# Nanobody variants against ribosomal protein uL22

The target is large ribosomal subunit protein uL22 from Maridesulfovibrio salexigens.

Target sequence: MEARAIAKYMRISPRKVRLVAENIKGKPVEEALNILKFTPKKGAEMLSKVLYSAVANAEQIPGVDVDSLCVDIVKVDEGPTWKRIQPRAMGRAYRIRKRTSHITVVVKEM

Starting nanobody, numbered sequentially along the chain: EVQLVESGGGVVQPGGSLRLSCAASGFAISPPTMYWYRQAAGIERELIARINIMGKTYYVDSVKGRFTISRDNSENTMYLQMNSLRAEDTGLYYCAKKDKSEGYRSSSLIWGQGTLVTVSS

A model of the two together, with the target as the first chain:
């Protein structure tokens, strides 16, 4: 069996999420949640929320033991880039780019 | 090293209530799957309740509706609220968790010392 969760429009760049994702691919779900809890990065917090949701979806499947689940796939896609104009002193302004990500986590029985 | 300490046992009349506590030390990580077992004299320990890493609870039929397992993650403490106690609930109550020193696939348990519950008229 497998279960998944998707979070779209996460306010973090795909590169930042992918760096954290490498630490949890293939790991048992409990280990992965612990790794993310003790990783002091915004990407870890966001990825933890998606992983938790994937595990919750798996738990709803009859006969699934969440203690036997592992992280199968972590897919990070580029989302829209948000552009903002920030005023500056002396009449200058510049553009701020805010990248987003779509995060997919798939869990499966080990 | 993980240590589990049960408390809250005592003597209570039939129909009464007790709340058992299981204080966990040696881990400050996300809450693991934890268990309550009980052991009557001359009988092997039996599982009576479980709470998994997602907080979902399971109970054996003999306690379902009377016992409630819960957890306070901020204090690393698990509870067993026991209501409508019966004489057959008398026994030594243990909390347990999976022993992951042998890996995440291990089915071995780490046990507390137990707390005695006596239900007598």
């Amino acid at each position: 069996m497998e279960a998944r969760a998707i979070a779209k429009y996460m306010r973090i760049s795909p590169r930042k999420v992918r760096l954290v994702a490498e630490n949890i691919k293939g790991k048992p779900v409990e280990e992965a949640l612990n790794i993310l809890k003790f990783t002091p990065k915004k990407g870890a917090e966001m990825l933890s929320k998606v992983l938790y949701s994937a595990v919750a979806n798996a738990e709803q499947i009859p006969g699934v033991d969440v203690d036997s689940l592992c992280v199968d796939i972590v897919k990070v896609d580029e989302g829209p880039t948000w552009k903002r104009i920030q005023p500056r002193a002396m009449g200058r302004a510049y553009r701020i780019r805010k990248r987003t990500s779509h995060i997919t986590v798939v869990v499966k029985e080990m | 090293e993980v240590q589990l300490v049960e408390s809250g046992g005592g003597v209570v009349q039939p129909g009464g209530s007790l709340r058992l506590s299981c204080a966990a030390s040696g881990f400050a990580i996300s809450p693991p799957t934890m268990y309550w077992y009980r052991q009557a004299a001359g009988i092997e320990r039996e599982l009576i309740a479980r709470i998994n890493i997602m907080g979902k609870t399971y109970y054996v039929d003999s306690v379902k509706g009377r016992f409630t397992i819960s957890r306070d993650n901020s204090e690393n403490t698990m509870y067993l609220q026991m209501n409508s106690l019966r004489a057959e609930d008398t026994g030594l109550y243990y909390c347990a968790k999976k022993d992951k020193s042998e890996g995440y696939r291990s089915s071995s348990l780490i046990w507390g010392q137990g707390t005695l519950v006596t239900v007598s008229s």

All structures and outcomes here are computed, with each verdict resting on a predicted interface score rather than an experiment.

## CDR2 and the neighboring CDR1 loop

Design 1. The binder's Asn52 hydrogen-bonds to target Glu59 and touches target Val66, while its Lys56 rests against the same glutamate. What follows from changing asparagine 52 to tyrosine and lysine 56 to histidine?

Prediction: Modelled affinity falls, and the binder has no reliable placement. The rings may fit poorly around target Glu59, though neither change is isolated. The starting nanobody remains the parent sequence.

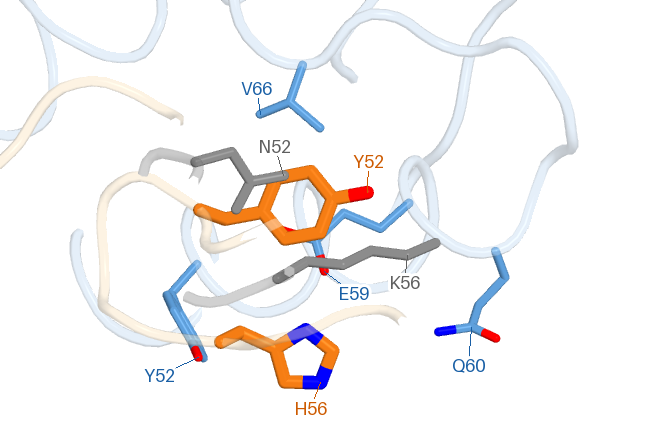
Asparagine 52 to tyrosine and lysine 56 to histidine near target Glu59 and Val66, with old side chains gray, new ones orange and target residues blue. These views use one predicted model apiece and draw its polar contacts as dashes; the text follows the consensus of the predictions, so the two can differ.

Design 2. The binder's Ile29 has no consistent target contact. Does changing isoleucine 29 to phenylalanine matter?

Prediction: The score is about level, so the parent sequence stays. Phe29 touches target Phe38 and its backbone hydrogen-bonds to target Lys37, without evident benefit.

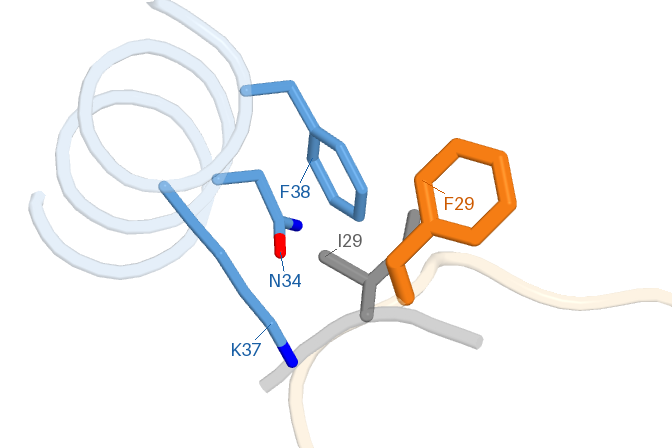
Isoleucine 29 to phenylalanine, beside target Lys37 and Phe38.

Design 3. The binder's Pro32 grazes target Glu30, and its Ile53 nestles against target Val29, Glu30 and Val66. How does changing proline 32 to leucine and isoleucine 53 to valine fare?

Prediction: The pair is computed to be unfavorable and is dropped. No dependable pose emerges. Valine may underfill the site, or losing proline may loosen the loop.

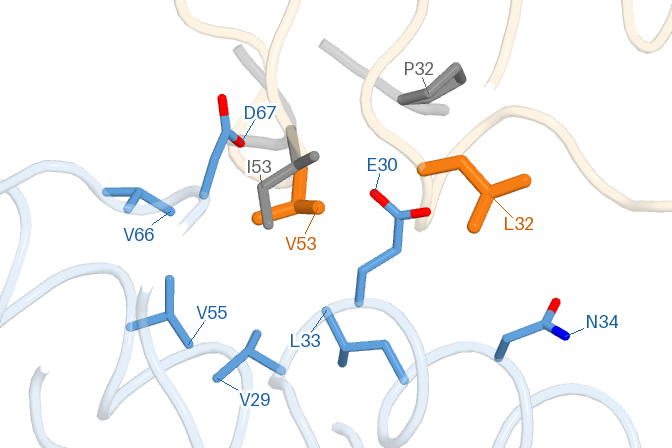
Proline 32 to leucine and isoleucine 53 to valine, near target Val29, Glu30 and Val66.

Design 4. The binder's Ala28 lacks a steady partner. What does changing alanine 28 to serine do?

Prediction: Expected affinity is essentially unchanged, and alanine stays. Ser28 hydrogen-bonds to target Lys37 and meets target Phe38, while binder Lys56 loses contact with target Glu59, possibly offsetting this.

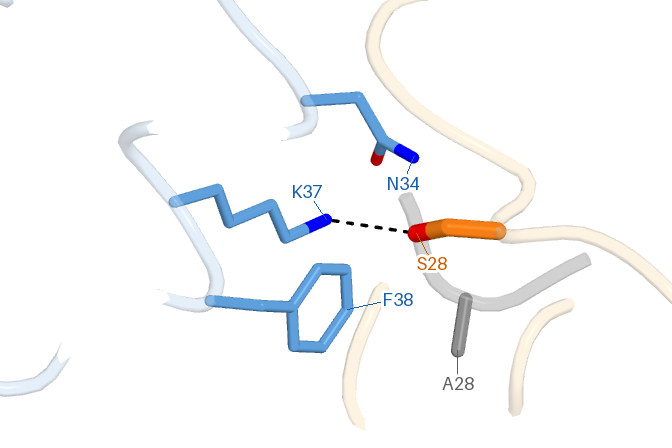
Alanine 28 to serine, beside target Lys37 and Phe38.

Design 5. The binder's Thr33 and Asn52 hydrogen-bond to target Asp67 and Glu59, respectively. What about changing threonine 33 to serine and asparagine 52 to proline?

Prediction: This is expected to be a weaker binder and is set aside. Its placement is uncertain. Proline cannot donate a hydrogen bond and may distort CDR2, but serine could also contribute.

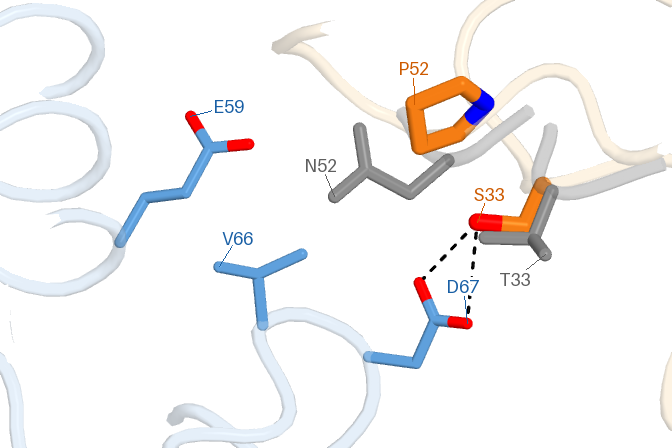
Threonine 33 to serine and asparagine 52 to proline, near target Glu59 and Asp67.

Design 6. What if the only change is asparagine 52 to glutamate, where the binder contacts target Glu59 and Val66?

Prediction: Computed affinity falls, no convincing pose is found, and asparagine stays. The site probably prefers a compact, neutral hydrogen-bond donor, and glutamate may also repel target Glu59.

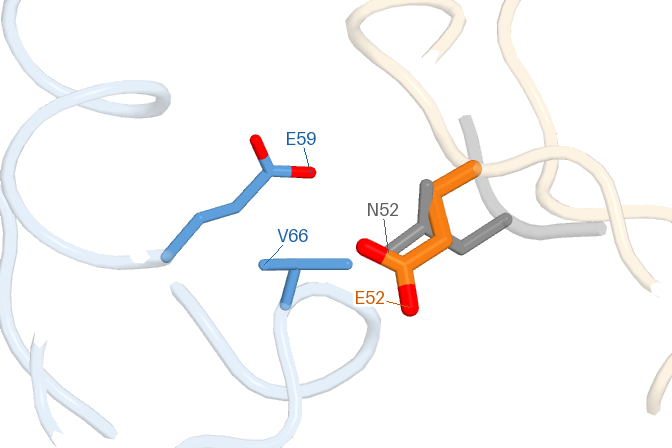
Asparagine 52 to glutamate, beside target Glu59 and Val66.

## The target's helices and nearby loops

Design 7. The binder's Ile53 lies against target Val29, Glu30 and Val66, and its Tyr104 against target Pro28. What comes of changing isoleucine 53 to arginine and tyrosine 104 to phenylalanine?

Prediction: The design is inferior by the score and is not kept. The complex cannot be modelled confidently. A long, charged arginine plausibly suits the valines poorly, though its effect is not isolated.

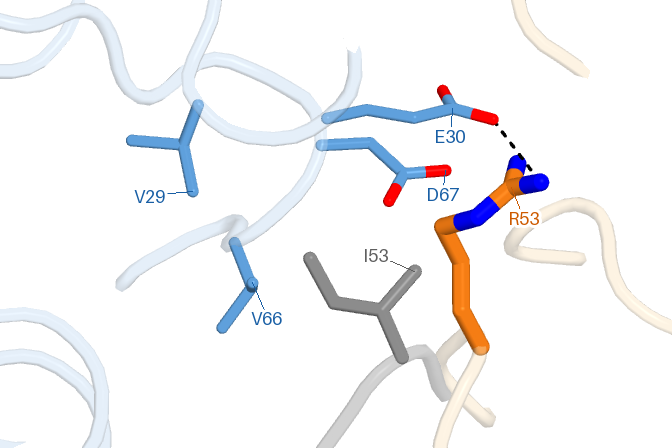
Isoleucine 53 to arginine, near target Val29, Glu30 and Val66.

Design 8. The binder's Ser30 only brushes target Asn34 and Lys37. Does changing serine 30 to histidine make a difference?

Prediction: Modelled affinity holds roughly steady, and serine remains. His30 reaches target Leu33 and binder Ile29 meets target Lys37, suggesting a tolerant edge where extra contact adds little.

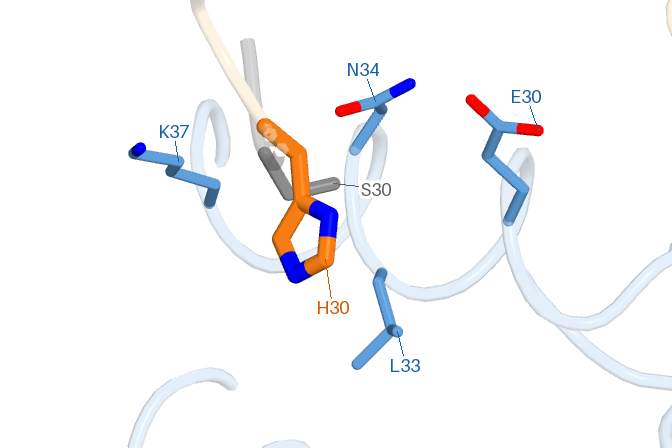
Serine 30 to histidine, near target Leu33, Asn34 and Lys37.

Design 9. The binder's Ala28 has no stable contact, whereas its Met54 lies on target Tyr52, Val55 and Ala56. What results from changing alanine 28 to leucine and methionine 54 to histidine?

Prediction: The pair is predicted to weaken binding greatly and is discarded. No trustworthy pose results. Polar histidine may be ill suited to this hydrophobic patch, although Leu28 could share responsibility.

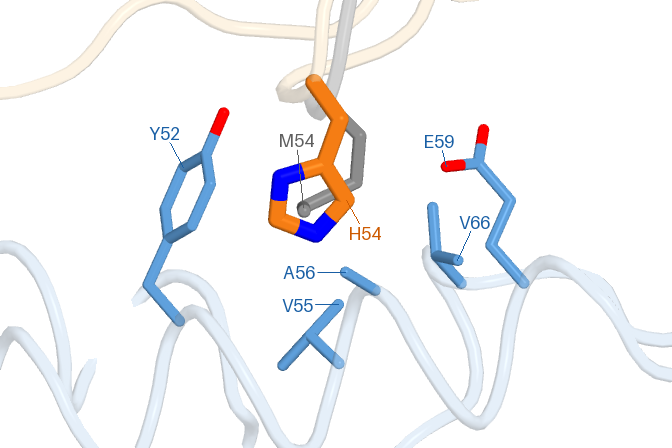
Methionine 54 to histidine, laid onto the parent sequence's pose near target Tyr52, Val55 and Ala56.

Design 10. The binder's Met54 covers that same patch, and its Lys100 forms a salt bridge with target Glu30. How does changing methionine 54 to leucine and lysine 100 to tyrosine fare?

Prediction: Expected affinity rises, and this becomes the parent sequence. Leu54 keeps the patch and adds target Glu59. Tyr100 lies against target Pro28, Glu30 and Glu31, hydrogen-bonding to Glu30. Binder Ala28 gains contacts with target Asn34, Lys37 and Phe38. Broader packing from either change may outweigh two losses: binder Asn52's hydrogen bond to target Glu59 and binder Lys98's salt bridge with target Asp67.

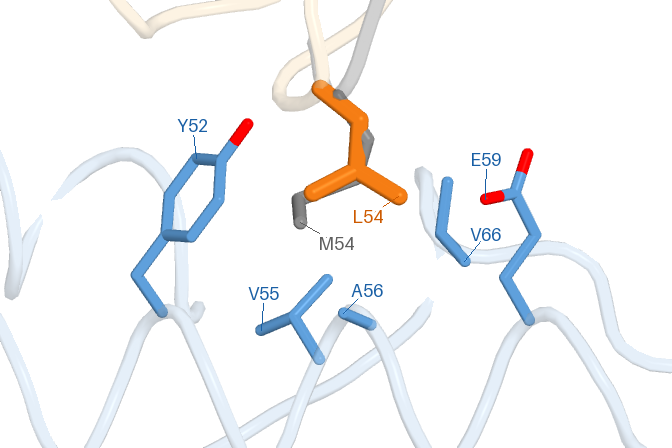
Methionine 54 to leucine, beside target Tyr52, Val55, Ala56 and Glu59.

## Around target Glu30

Design 11. The binder's Pro32 now rests on target Glu30, and its Ile53 on target Val29, Glu30, Val55 and Val66. What follows from changing proline 32 to histidine and isoleucine 53 to tyrosine?

Prediction: The combination is computed to be highly unfavorable and is dropped. With no reliable placement, crowding by either ring is only a guess.

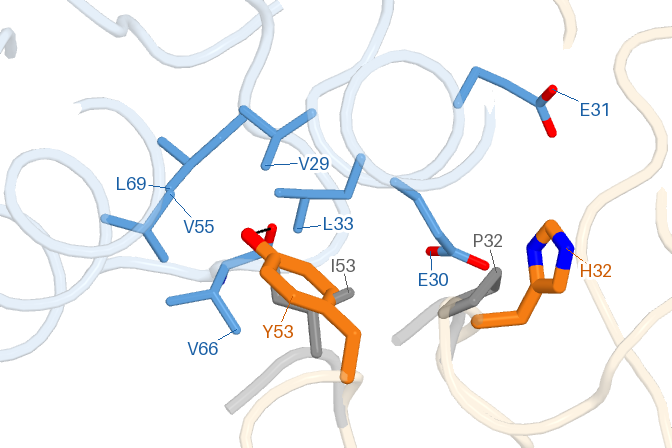
Proline 32 to histidine and isoleucine 53 to tyrosine, near target Val29, Glu30 and Val55.

Design 12. What does changing isoleucine 53 to tyrosine do alone, among those same target valines?

Prediction: Modelled affinity falls sharply, again without a credible pose, and isoleucine stays. Tyrosine alone is thus enough for a large predicted loss, probably because the site needs an aliphatic side chain of isoleucine's size.

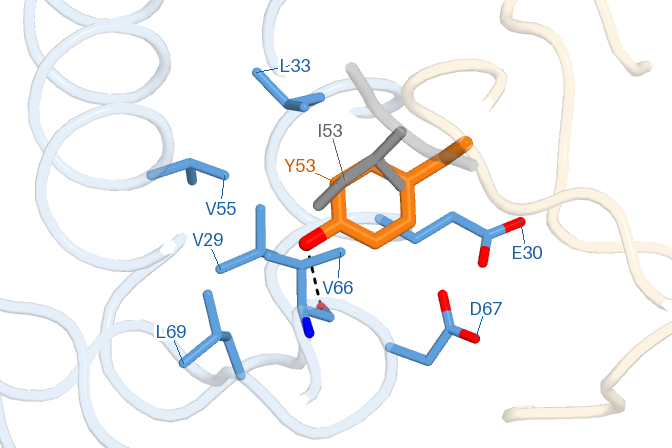
Isoleucine 53 to tyrosine, among target Val29, Val55 and Val66.

Design 13. And what of changing only proline 32 to tyrosine, where the binder touches target Glu30?

Prediction: This is superior by the score and becomes the parent sequence. Tyr32 spans target Glu30, Glu31 and Asn34, hydrogen-bonding to the last two. Wider coverage of this polar helix likely compensates for binder Lys97 losing its salt bridge with target Glu31.

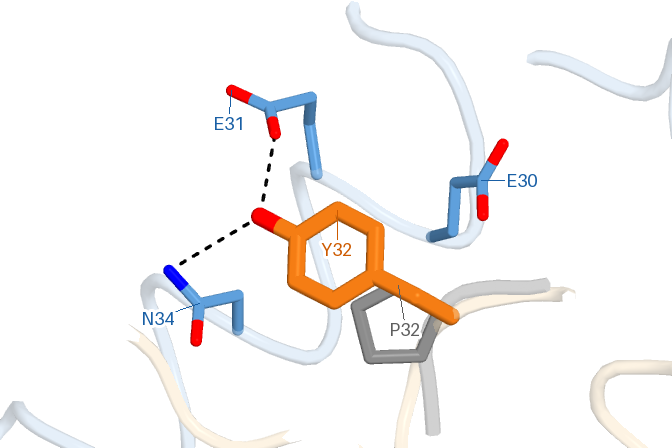
Proline 32 to tyrosine, beside target Glu30, Glu31 and Asn34.

Design 14. The binder's Tyr100 covers target Pro28, Glu30 and Glu31, and its Arg105 hydrogen-bonds to the backbone of target Met110. What about changing tyrosine 100 to arginine and arginine 105 to glutamate?

Prediction: A much weaker binder is expected, so neither is kept. Arg100 makes only a salt bridge with target Glu30, Glu105 has no lasting contact, and binder Lys98 loses its hydrogen bond to target Asp67's backbone. As with lysine, charge at 100 may be worth less than ring packing, but the changes are not separated.

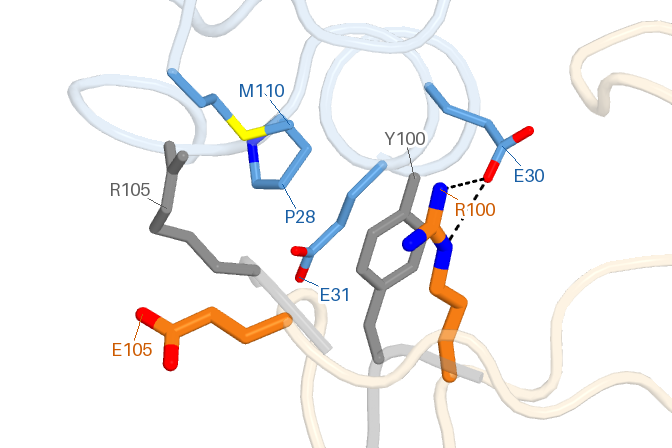
Tyrosine 100 to arginine and arginine 105 to glutamate, near target Glu30 and Met110.

## Near target Asn34 and Glu59

Design 15. The binder's Pro31 contacts target Leu33 and Asn34, and its Tyr104 contacts target Lys27 and Pro28. What comes of changing proline 31 to threonine and tyrosine 104 to aspartate?

Prediction: Together they are predicted to strengthen binding greatly, and both enter the parent sequence. Thr31 keeps proline's contacts and hydrogen-bonds to target Asn34, as does binder Ala28's backbone. Asp104 merely skims target Pro28 and Met110, and binder Tyr32 loses both hydrogen bonds. The new bonds may explain the gain, though neither change is tested alone.

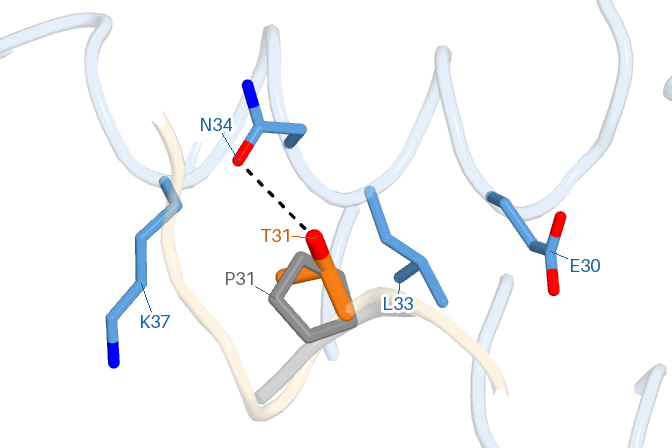
Proline 31 to threonine, beside target Leu33 and Asn34.

Design 16. The binder's Phe27 lightly touches target Asn34 and Phe38, while its Thr31 hydrogen-bonds to that asparagine. How does changing phenylalanine 27 to leucine and threonine 31 to isoleucine fare?

Prediction: It is far inferior by the score and is set aside. Leu27 has no steady partner, and Ile31 touches target Asn34 and Lys37 without hydrogen bonding. Binder Ala28 also loses its bond to target Asn34. The missing hydroxyl may matter, or Phe27 may support the loop.

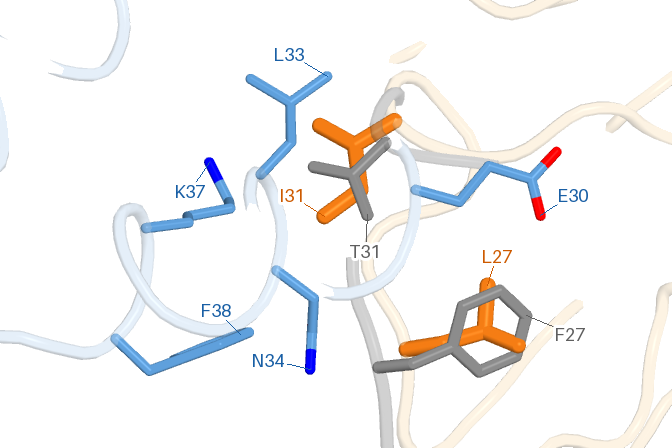
Phenylalanine 27 to leucine and threonine 31 to isoleucine, near target Asn34, Lys37 and Phe38.

Design 17. The binder's Asn52 now just grazes target Val66 and Asp67, and its Lys56 forms a salt bridge with target Glu59. What results from changing asparagine 52 to leucine and lysine 56 to histidine?

Prediction: Computed affinity falls steeply, the pose is unresolved, and the parent sequence stands. Mostly neutral histidine probably sacrifices the salt bridge, and leucine lacks asparagine's polar amide.

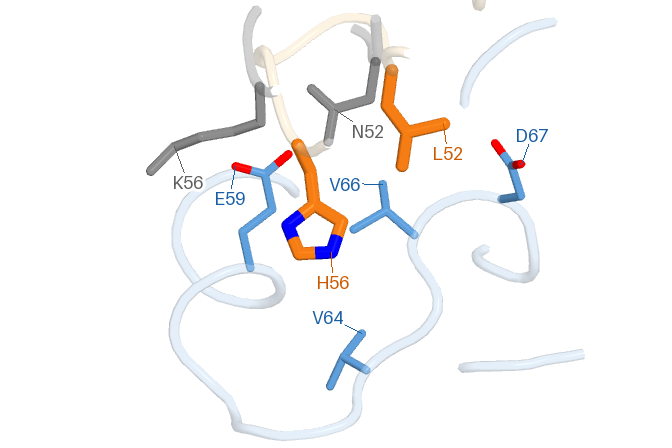
Asparagine 52 to leucine and lysine 56 to histidine, near target Glu59, Val66 and Asp67.

## The whole interface

Design 15 is the best overall, with far higher predicted affinity than the start. It carries Thr31, Tyr32, Leu54, Tyr100 and Asp104.

Final sequence: EVQLVESGGGVVQPGGSLRLSCAASGFAISTYTMYWYRQAAGIERELIARINILGKTYYVDSVKGRFTISRDNSENTMYLQMNSLRAEDTGLYYCAKKDYSEGDRSSSLIWGQGTLVTVSS

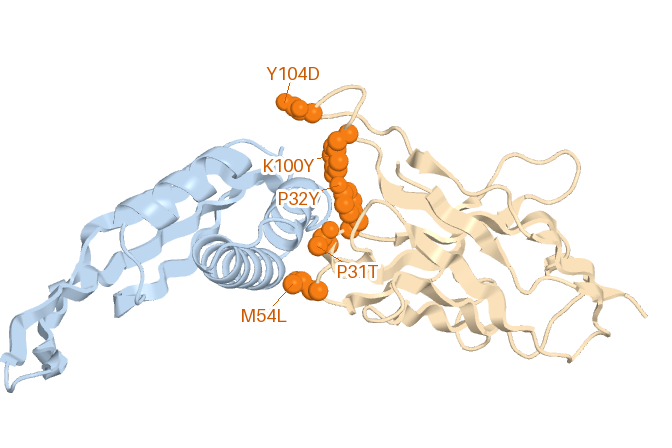
The final complex, with the target pale blue, the binder pale orange and side chains that differ from the start as orange spheres.

The predictions favor aliphatic side chains at binder positions 53 and 54, isoleucine and leucine, against the hydrophobic patch around target Val55. They favor tyrosines at 32 and 100 over target Glu30 and Glu31, and threonines at 31 and 33 that hydrogen-bond to target Asn34 and Asp67, respectively. The binder's positive Arg50 and Lys56 pair with target Asp67 and Glu59. Several of these preferences rest on paired changes, and Arg50's on modelled contacts alone.

The clearest things to avoid are tyrosine at binder position 53 and glutamate at 52, and every design replacing either original residue scores lower. Extra contacts from the single changes at binder positions 28 to 30 bring no predicted gain.